# Nanobody variants against a heme NO-binding domain

The target, a bacterial heme NO-binding domain-containing protein: MKGIVFTEFLEMVEEKFGYELVDLLLCEESLASGGVYTAVGTYDHGEMVTLVTNLSQQTGLPVPELLRTYGRYMFASFTRSYRPFVERATSAFELLSSVHHYIHVEVRKLYPDAELPHFTVEQPAANHLTMRYESERRLSDFAHGLIEGCLTHFNEKATVVQKKLTSDGTVVLFDIVKD

The starting binder, a 126-residue nanobody: DVQLVESGGGLVQAGGSLRVSCAASGRTDSIANMGWFRQAPGKEREFVAAIVLFVPATYYADSVKGRFTISRDSAKNTVYLQMNSLKPEDTAVYYCAAQRRFNYRAAYRPDKYNYWGQGTQVTVSS

This is the structural model for those sequences.
Amino acid sequence: MKGIVFTEFLEMVEEKFGYELVDLLLCEESLASGGVYTAVGTYDHGEMVTLVTNLSQQTGLPVPELLRTYGRYMFASFTRSYRPFVERATSAFELLSSVHHYIHVEVRKLYPDAELPHFTVEQPAANHLTMRYESERRLSDFAHGLIEGCLTHFNEKATVVQKKLTSDGTVVLFDIVKD
Amino acid sequence: DVQLVESGGGLVQAGGSLRVSCAASGRTDSIANMGWFRQAPGKEREFVAAIVLFVPATYYADSVKGRFTISRDSAKNTVYLQMNSLKPEDTAVYYCAAQRRFNYRAAYRPDKYNYWGQGTQVTVSS
Repeated sequence: MKGIVFTEFLEMVEEKFGYELVDLLLCEESLASGGVYTAVGTYDHGEMVTLVTNLSQQTGLPVPELLRTYGRYMFASFTRSYRPFVERATSAFELLSSVHHYIHVEVRKLYPDAELPHFTVEQPAANHLTMRYESERRLSDFAHGLIEGCLTHFNEKATVVQKKLTSDGTVVLFDIVKD
Repeated sequence: DVQLVESGGGLVQAGGSLRVSCAASGRTDSIANMGWFRQAPGKEREFVAAIVLFVPATYYADSVKGRFTISRDSAKNTVYLQMNSLKPEDTAVYYCAAQRRFNYRAAYRPDKYNYWGQGTQVTVSS
């Protein structure tokens, strides 16, 4: 998992909760990085799970809601950092449909060792998109937040529902229906 | 910076209901939560309810649980307090407040809120 994912998460925590909580999260002894992240570094996704779990314990907020909040935050960050990729699309469905074939290809050019989830996208109707999420990292709630951030960016309203196709959450179907 | 304007206060009989509103304007994207406080004559300002703006979480003072409901309309940047089963001791000026950073342990402390409205009077007659 690329270090920018960690640095953006901690910036969100600082923005929503404050510096003291960030410091508390970074003091966790089980973090192999020692709580030191750089945007260009590569770190185990288990450290992200540890940070989010500890944030949930400290705040009483559920992990799924924190991951979705982070996904929305991270998408807003992408619109600033990777503007040409986002500006090529004229709708949320256009951008979401391009993730596997365009976005992930461009990310791998910048980060050859990137471990990215696999998406299979289908559009059964003009107002209906399905996205099949596959990843051993089991971060479907973060992906859910990214989808919500995308819809918000294009000023589009939709119902987003996720259905676990495996009990361990490694395969999830997103059903996205525009109003 | 951020402006908060309350409305909907008034006179109501005991057992009645009233809804107060707080409209937020300005840099509303920089606030993490909003809350309601109240102050009766000769008493300290006390916490009533709070709503977090980035997750579905709400908090209530024990004295109002089950009677009051806080909600929001994100499209209008407005927070509502629905007050049911009103009692004479609910008589107070009701203030809207906002925080830039959510601190759940301090959500009921008025000194931890950055922005305040001017208040709206709620009077419950016996």

The site joins helical target residues (Glu14 to Phe17, Gln57 to Thr59, Glu65, Thr69 and Arg72) with loop residues Gly18, Gly60 and Leu61. The nanobody meets it through its CDR2 and CDR3 loops. Numbering is sequential along each chain, not an antibody scheme. Every structure and outcome here is computed, with nothing measured. Each variant is built on, and compared with, the best design so far, called the incumbent.

## CDR2 and CDR3 across the site

The first variant has tyrosine in place of the binder's Arg101, a CDR3 residue that only grazes target Glu14 to Gly18. The predicted effect is neutral, and the starting design stays. Tyr101 rests against target Glu15, Phe17 and Gly18, and binder Phe54 reaches target Leu61, but the added contact brings no clear advantage.

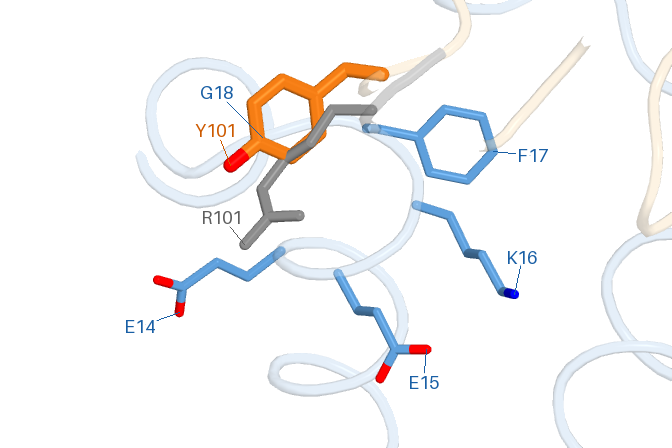
Tyrosine (orange) in place of Arg101 (gray), beside target Glu14 to Gly18 (blue). These views use one predicted model apiece and draw its polar contacts as dashes; the description keeps to bonds found in a majority of the models.

The next variant combines isoleucine in place of Phe54, glutamine in place of Pro56 and tryptophan in place of Phe102. In CDR2, Phe54 lies against target Lys16, Phe17 and Thr69 and hydrogen-bonds through its backbone to Thr69 and Arg72, while Pro56 touches Glu65. In CDR3, Phe102 contacts target Phe17 and shares a backbone hydrogen bond with Lys16. The variant is inferior by the score, and no reliable pose emerges. Three contact residues change together, so none can be singled out.

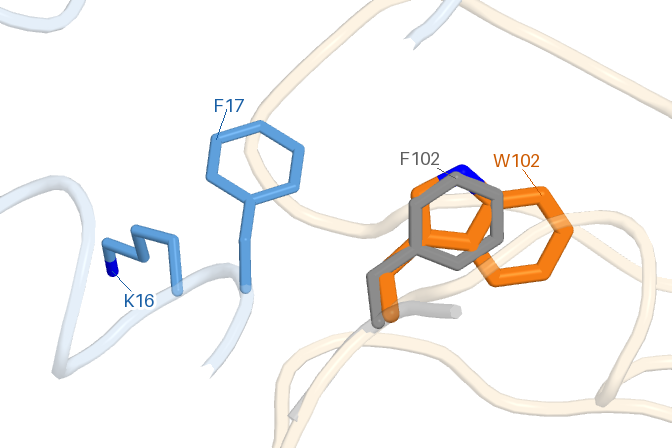
Tryptophan in place of Phe102, overlaid on the earlier pose near target Lys16 and Phe17.

Asparagine goes in place of CDR2's Val55, which sits against target Leu61 and Glu65. The predicted effect is negative, and the binder cannot be placed with confidence. A polar amide is probably a poor neighbor for the leucine.

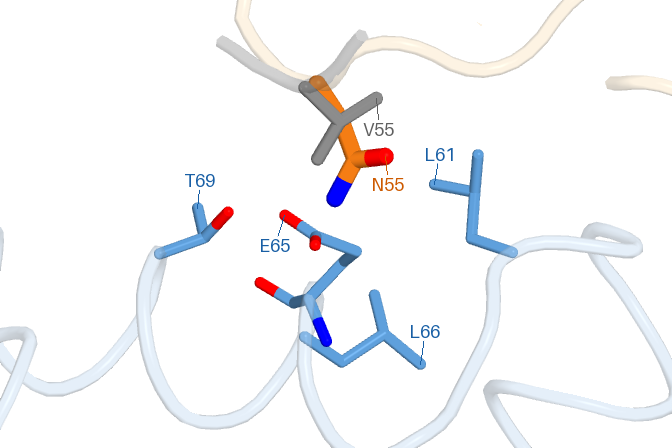
Asparagine in place of Val55, with target Leu61, Glu65, Leu66 and Thr69.

Arginine in place of Tyr104 alters a CDR3 residue resting on target Gln58 and Thr59. Superior by the score, this variant becomes the incumbent. Arg104 only brushes target Thr59 and Gly60, but binder Phe54 now contacts target Leu61, and binder Arg101 contacts Gly18. Removing the ring may let the loops settle differently, since the arginine's own contacts explain little.

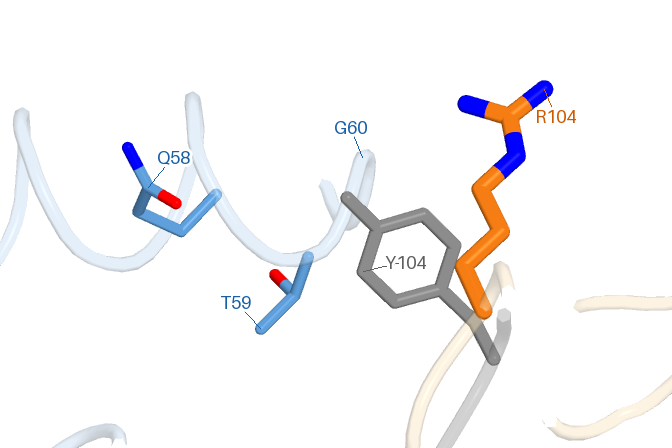
Arginine in place of Tyr104, beside target Gln58, Thr59 and Gly60.

## Around the target's Lys16 and Phe17

Isoleucine in place of Phe54 now comes alone, at a position touching target Lys16, Phe17, Leu61 and Thr69. The predicted effect is strongly negative, with no dependable pose. Isoleucine is also hydrophobic, so the likely loss is the ring's reach and flat shape.

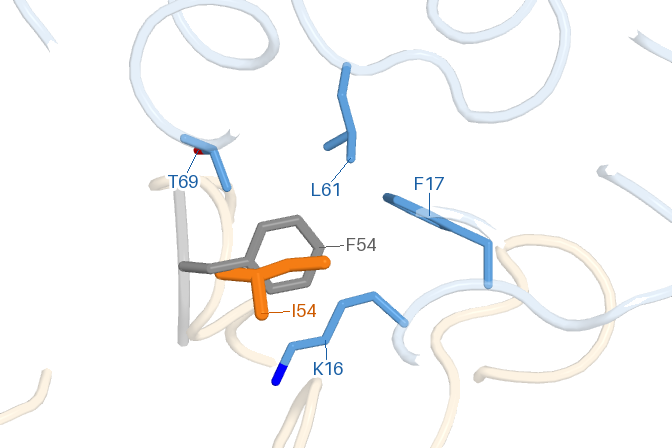
Isoleucine in place of Phe54, among target Lys16, Phe17, Leu61 and Thr69.

Another variant puts methionine in place of that same Phe54, with tyrosine in place of both Arg101 and Arg104. Arg101 currently hydrogen-bonds to the backbone of target Glu14 and lies along Lys16 to Gly18, while Arg104 skims Thr59 and Gly60. By the score the result is far inferior, and its placement is uncertain. Only Met54 separates it from the first variant, which has a pose, suggesting that a flexible chain cannot stand in for the ring either.

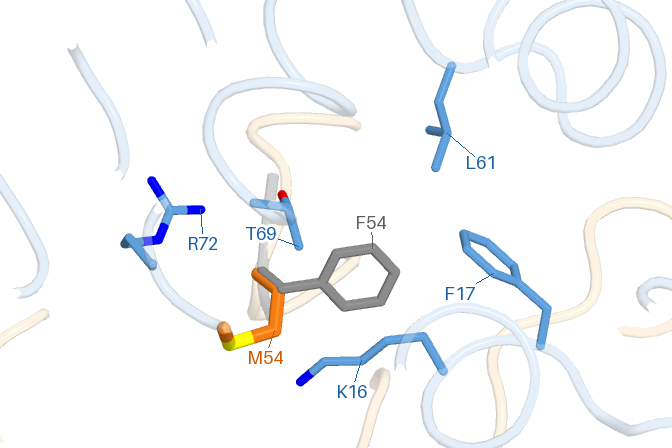
Methionine in place of Phe54, overlaid on the earlier pose with target Lys16, Phe17, Leu61, Thr69 and Arg72.

Tyrosine in place of Arg101, the residue bonded to target Glu14, is tried alone on the incumbent. The predicted effect is positive, and the mutation is carried forward. Tyr101 gives up the hydrogen bond but covers target Glu15 through Gly18, where glycine's lack of a side chain may let a ring lie close. The same mutation is neutral alongside Tyr104, so its value appears to depend on Arg104.

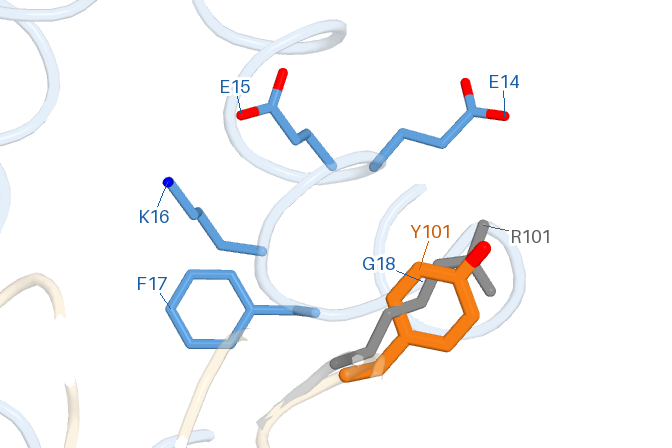
Tyrosine in place of Arg101, along target Glu14 to Gly18.

Three CDR3 mutations follow: threonine in place of Arg100, tyrosine in place of Phe102 and lysine in place of Arg104. Arg100 grazes target Glu15 and Lys16, and Arg104 grazes Thr59 and Gly60. Phe102 holds its bond to target Lys16 and touches Phe17 and Leu61. This combination is inferior by the score. Tyr102 keeps those contacts and the other two remain marginal, so the contacts do not reveal the cause.

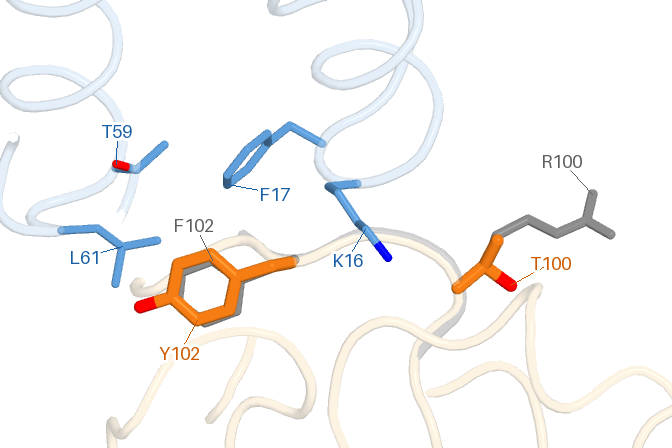
Tyrosine in place of Phe102 and threonine in place of Arg100, with target Lys16, Phe17, Thr59 and Leu61.

## The three loops and the rim of the site

One variant spans all three loops, with isoleucine in place of Asp29, arginine in place of Val55 and valine in place of Tyr101. Asp29, in CDR1, has no stable contact, Val55 meets target Leu61 and Glu65, and Tyr101 covers Glu15 to Gly18. The predicted effect is sharply negative, and no convincing pose remains. A bulky charge beside the leucine or the loss of the ring could be responsible, but neither is isolated.

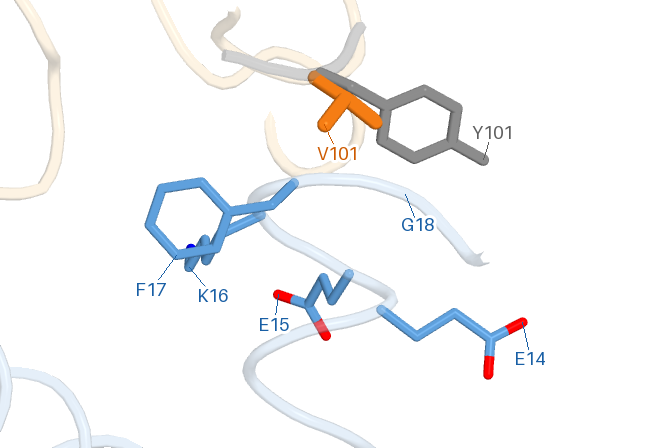
Valine in place of Tyr101, overlaid on the earlier pose beside target Glu14 to Gly18.

Valine in place of Asn33 changes a CDR1 residue with no lasting hold on the target. The score rates this variant inferior. Val33 makes no stable contact either, and binder Phe102 gains one with target Thr59, which leaves the decline unexplained.

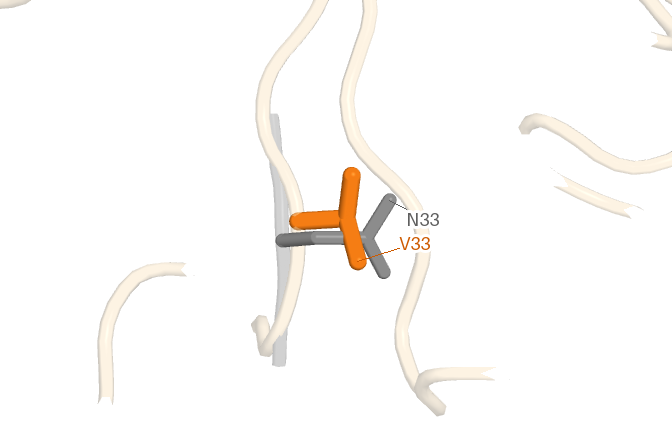
Valine in place of Asn33, with no target residue near enough to draw.

Next come aspartate in place of Pro56, histidine in place of Tyr59 and lysine in place of Arg100. Pro56 rests on target Glu65, the binder's Tyr59 brushes target Leu61, and Arg100 brushes Glu15 and Lys16. Together their predicted effect is negative. None of the new residues holds a contact. Binder Phe54 loses its bond to target Thr69 and binder Tyr101 slips off Lys16, although binder Arg104 gains contact with target Thr59. Aspartate may be repelled by Glu65 or loosen a loop that proline stiffens, though it is not tested alone.

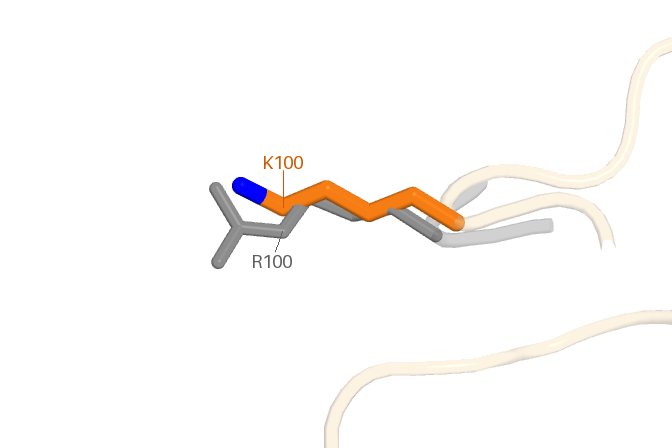
Lysine in place of Arg100, with no target residue close enough to show.

A further variant has asparagine in place of Ala32, valine in place of Asn33 and alanine in place of Pro110. Ala32, in CDR1, just reaches target Lys16, while Asn33 and CDR3's Pro110 have no regular contact. It proves superior by the score, and all three mutations enter the incumbent. Asn32 hydrogen-bonds to the backbone of target Glu15 and leans on Lys16, which binder Tyr101 releases. Val33 and Ala110 stay clear of the target. The new bond is a plausible cause, especially as Val33 alone is unfavorable, but Ala110 may also contribute.

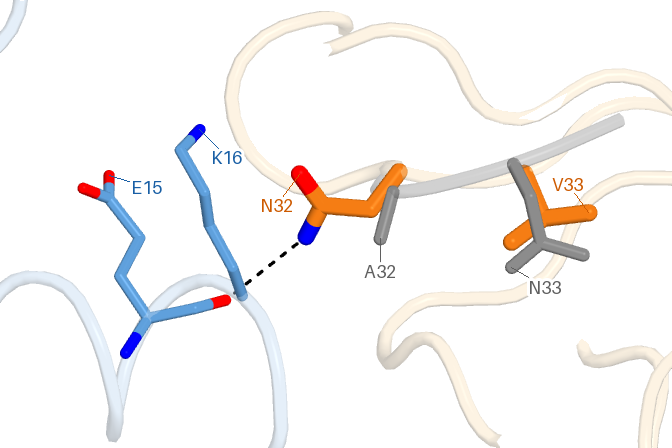
Asparagine in place of Ala32 and valine in place of Asn33, with target Glu15 and Lys16.

## CDR3 and the Leu61 patch

Lysine goes in place of Phe102, which bonds to the backbone of target Lys16 and lies against Phe17 and Leu61. The variant is far inferior by the score and lacks a trustworthy pose. Lysine could in principle make the same backbone bond, so the likely problem is trading a ring for a charge on a hydrophobic patch.

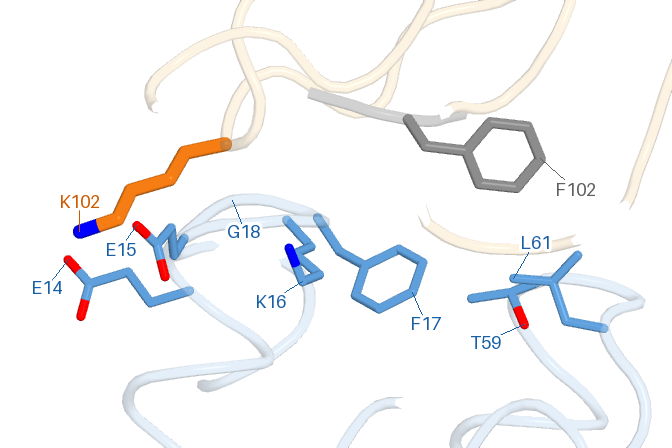
Lysine in place of Phe102, overlaid on the earlier pose with target Lys16, Phe17, Thr59 and Leu61.

Serine in place of Asn103, valine in place of Ala107 and glutamate in place of Lys112 change three CDR3 residues without persistent target contacts. The predicted effect is positive, making this the incumbent. The replacements have no such contacts either. An influence on loop shape is possible, but the interface offers no explanation.

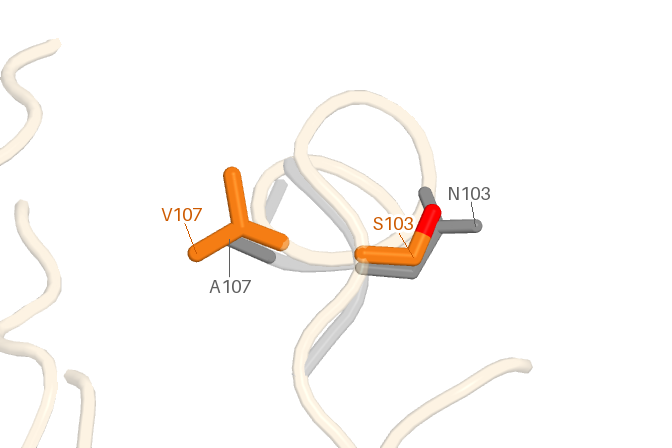
Serine in place of Asn103 and valine in place of Ala107, with no target residue in drawing range.

Alanine in place of Val55 shortens the side chain touching target Leu61 and Glu65. The score is essentially unchanged, and Val55 stays. Ala55 keeps Leu61 but loses Glu65, while binder Arg104 gains contact with target Thr59. Given the asparagine result, nonpolar character seems to matter more here than size.

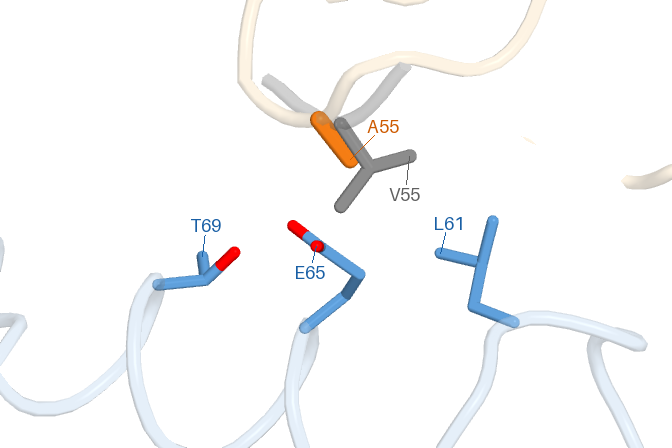
Alanine in place of Val55, near target Leu61, Glu65 and Thr69.

## The complex as a whole

The best design carries Asn32, Val33, Tyr101, Ser103, Arg104, Val107, Ala110 and Glu112. It is far superior to the start by the score, and its interface is predicted with confidence.

Its sequence: DVQLVESGGGLVQAGGSLRVSCAASGRTDSINVMGWFRQAPGKEREFVAAIVLFVPATYYADSVKGRFTISRDSAKNTVYLQMNSLKPEDTAVYYCAAQRYFSRRAVYRADEYNYWGQGTQVTVSS

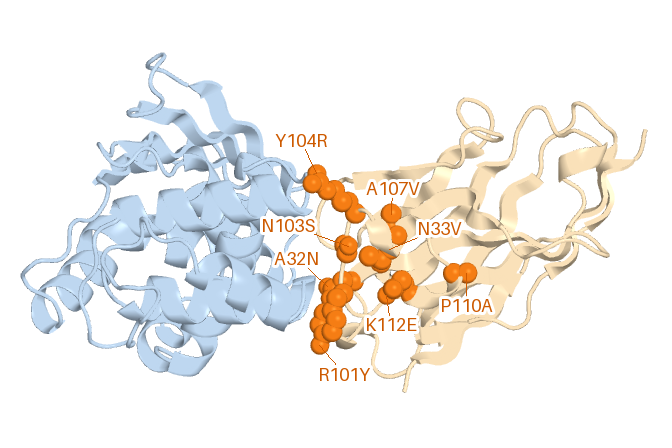
The final complex, with the target pale blue, the binder pale orange and the side chains that differ from the start as orange spheres.

The predictions favor a binder that brings two phenylalanines, at positions 54 and 102, onto target Phe17 and Leu61, backed by backbone hydrogen bonds to Thr69, Arg72 and Lys16. Binder position 55 suits a small nonpolar side chain against target Leu61, and proline remains at 56 beside Glu65, though every replacement there comes with other mutations. At the rim, the predictions favor tyrosine at 101 over target Glu15, Phe17 and Gly18, paired with arginine at 104. Asparagine at 32, bonded to the backbone of target Glu15, is a likely but unisolated contributor. They disfavor isoleucine or methionine at 54, lysine at 102 and a polar amide at 55.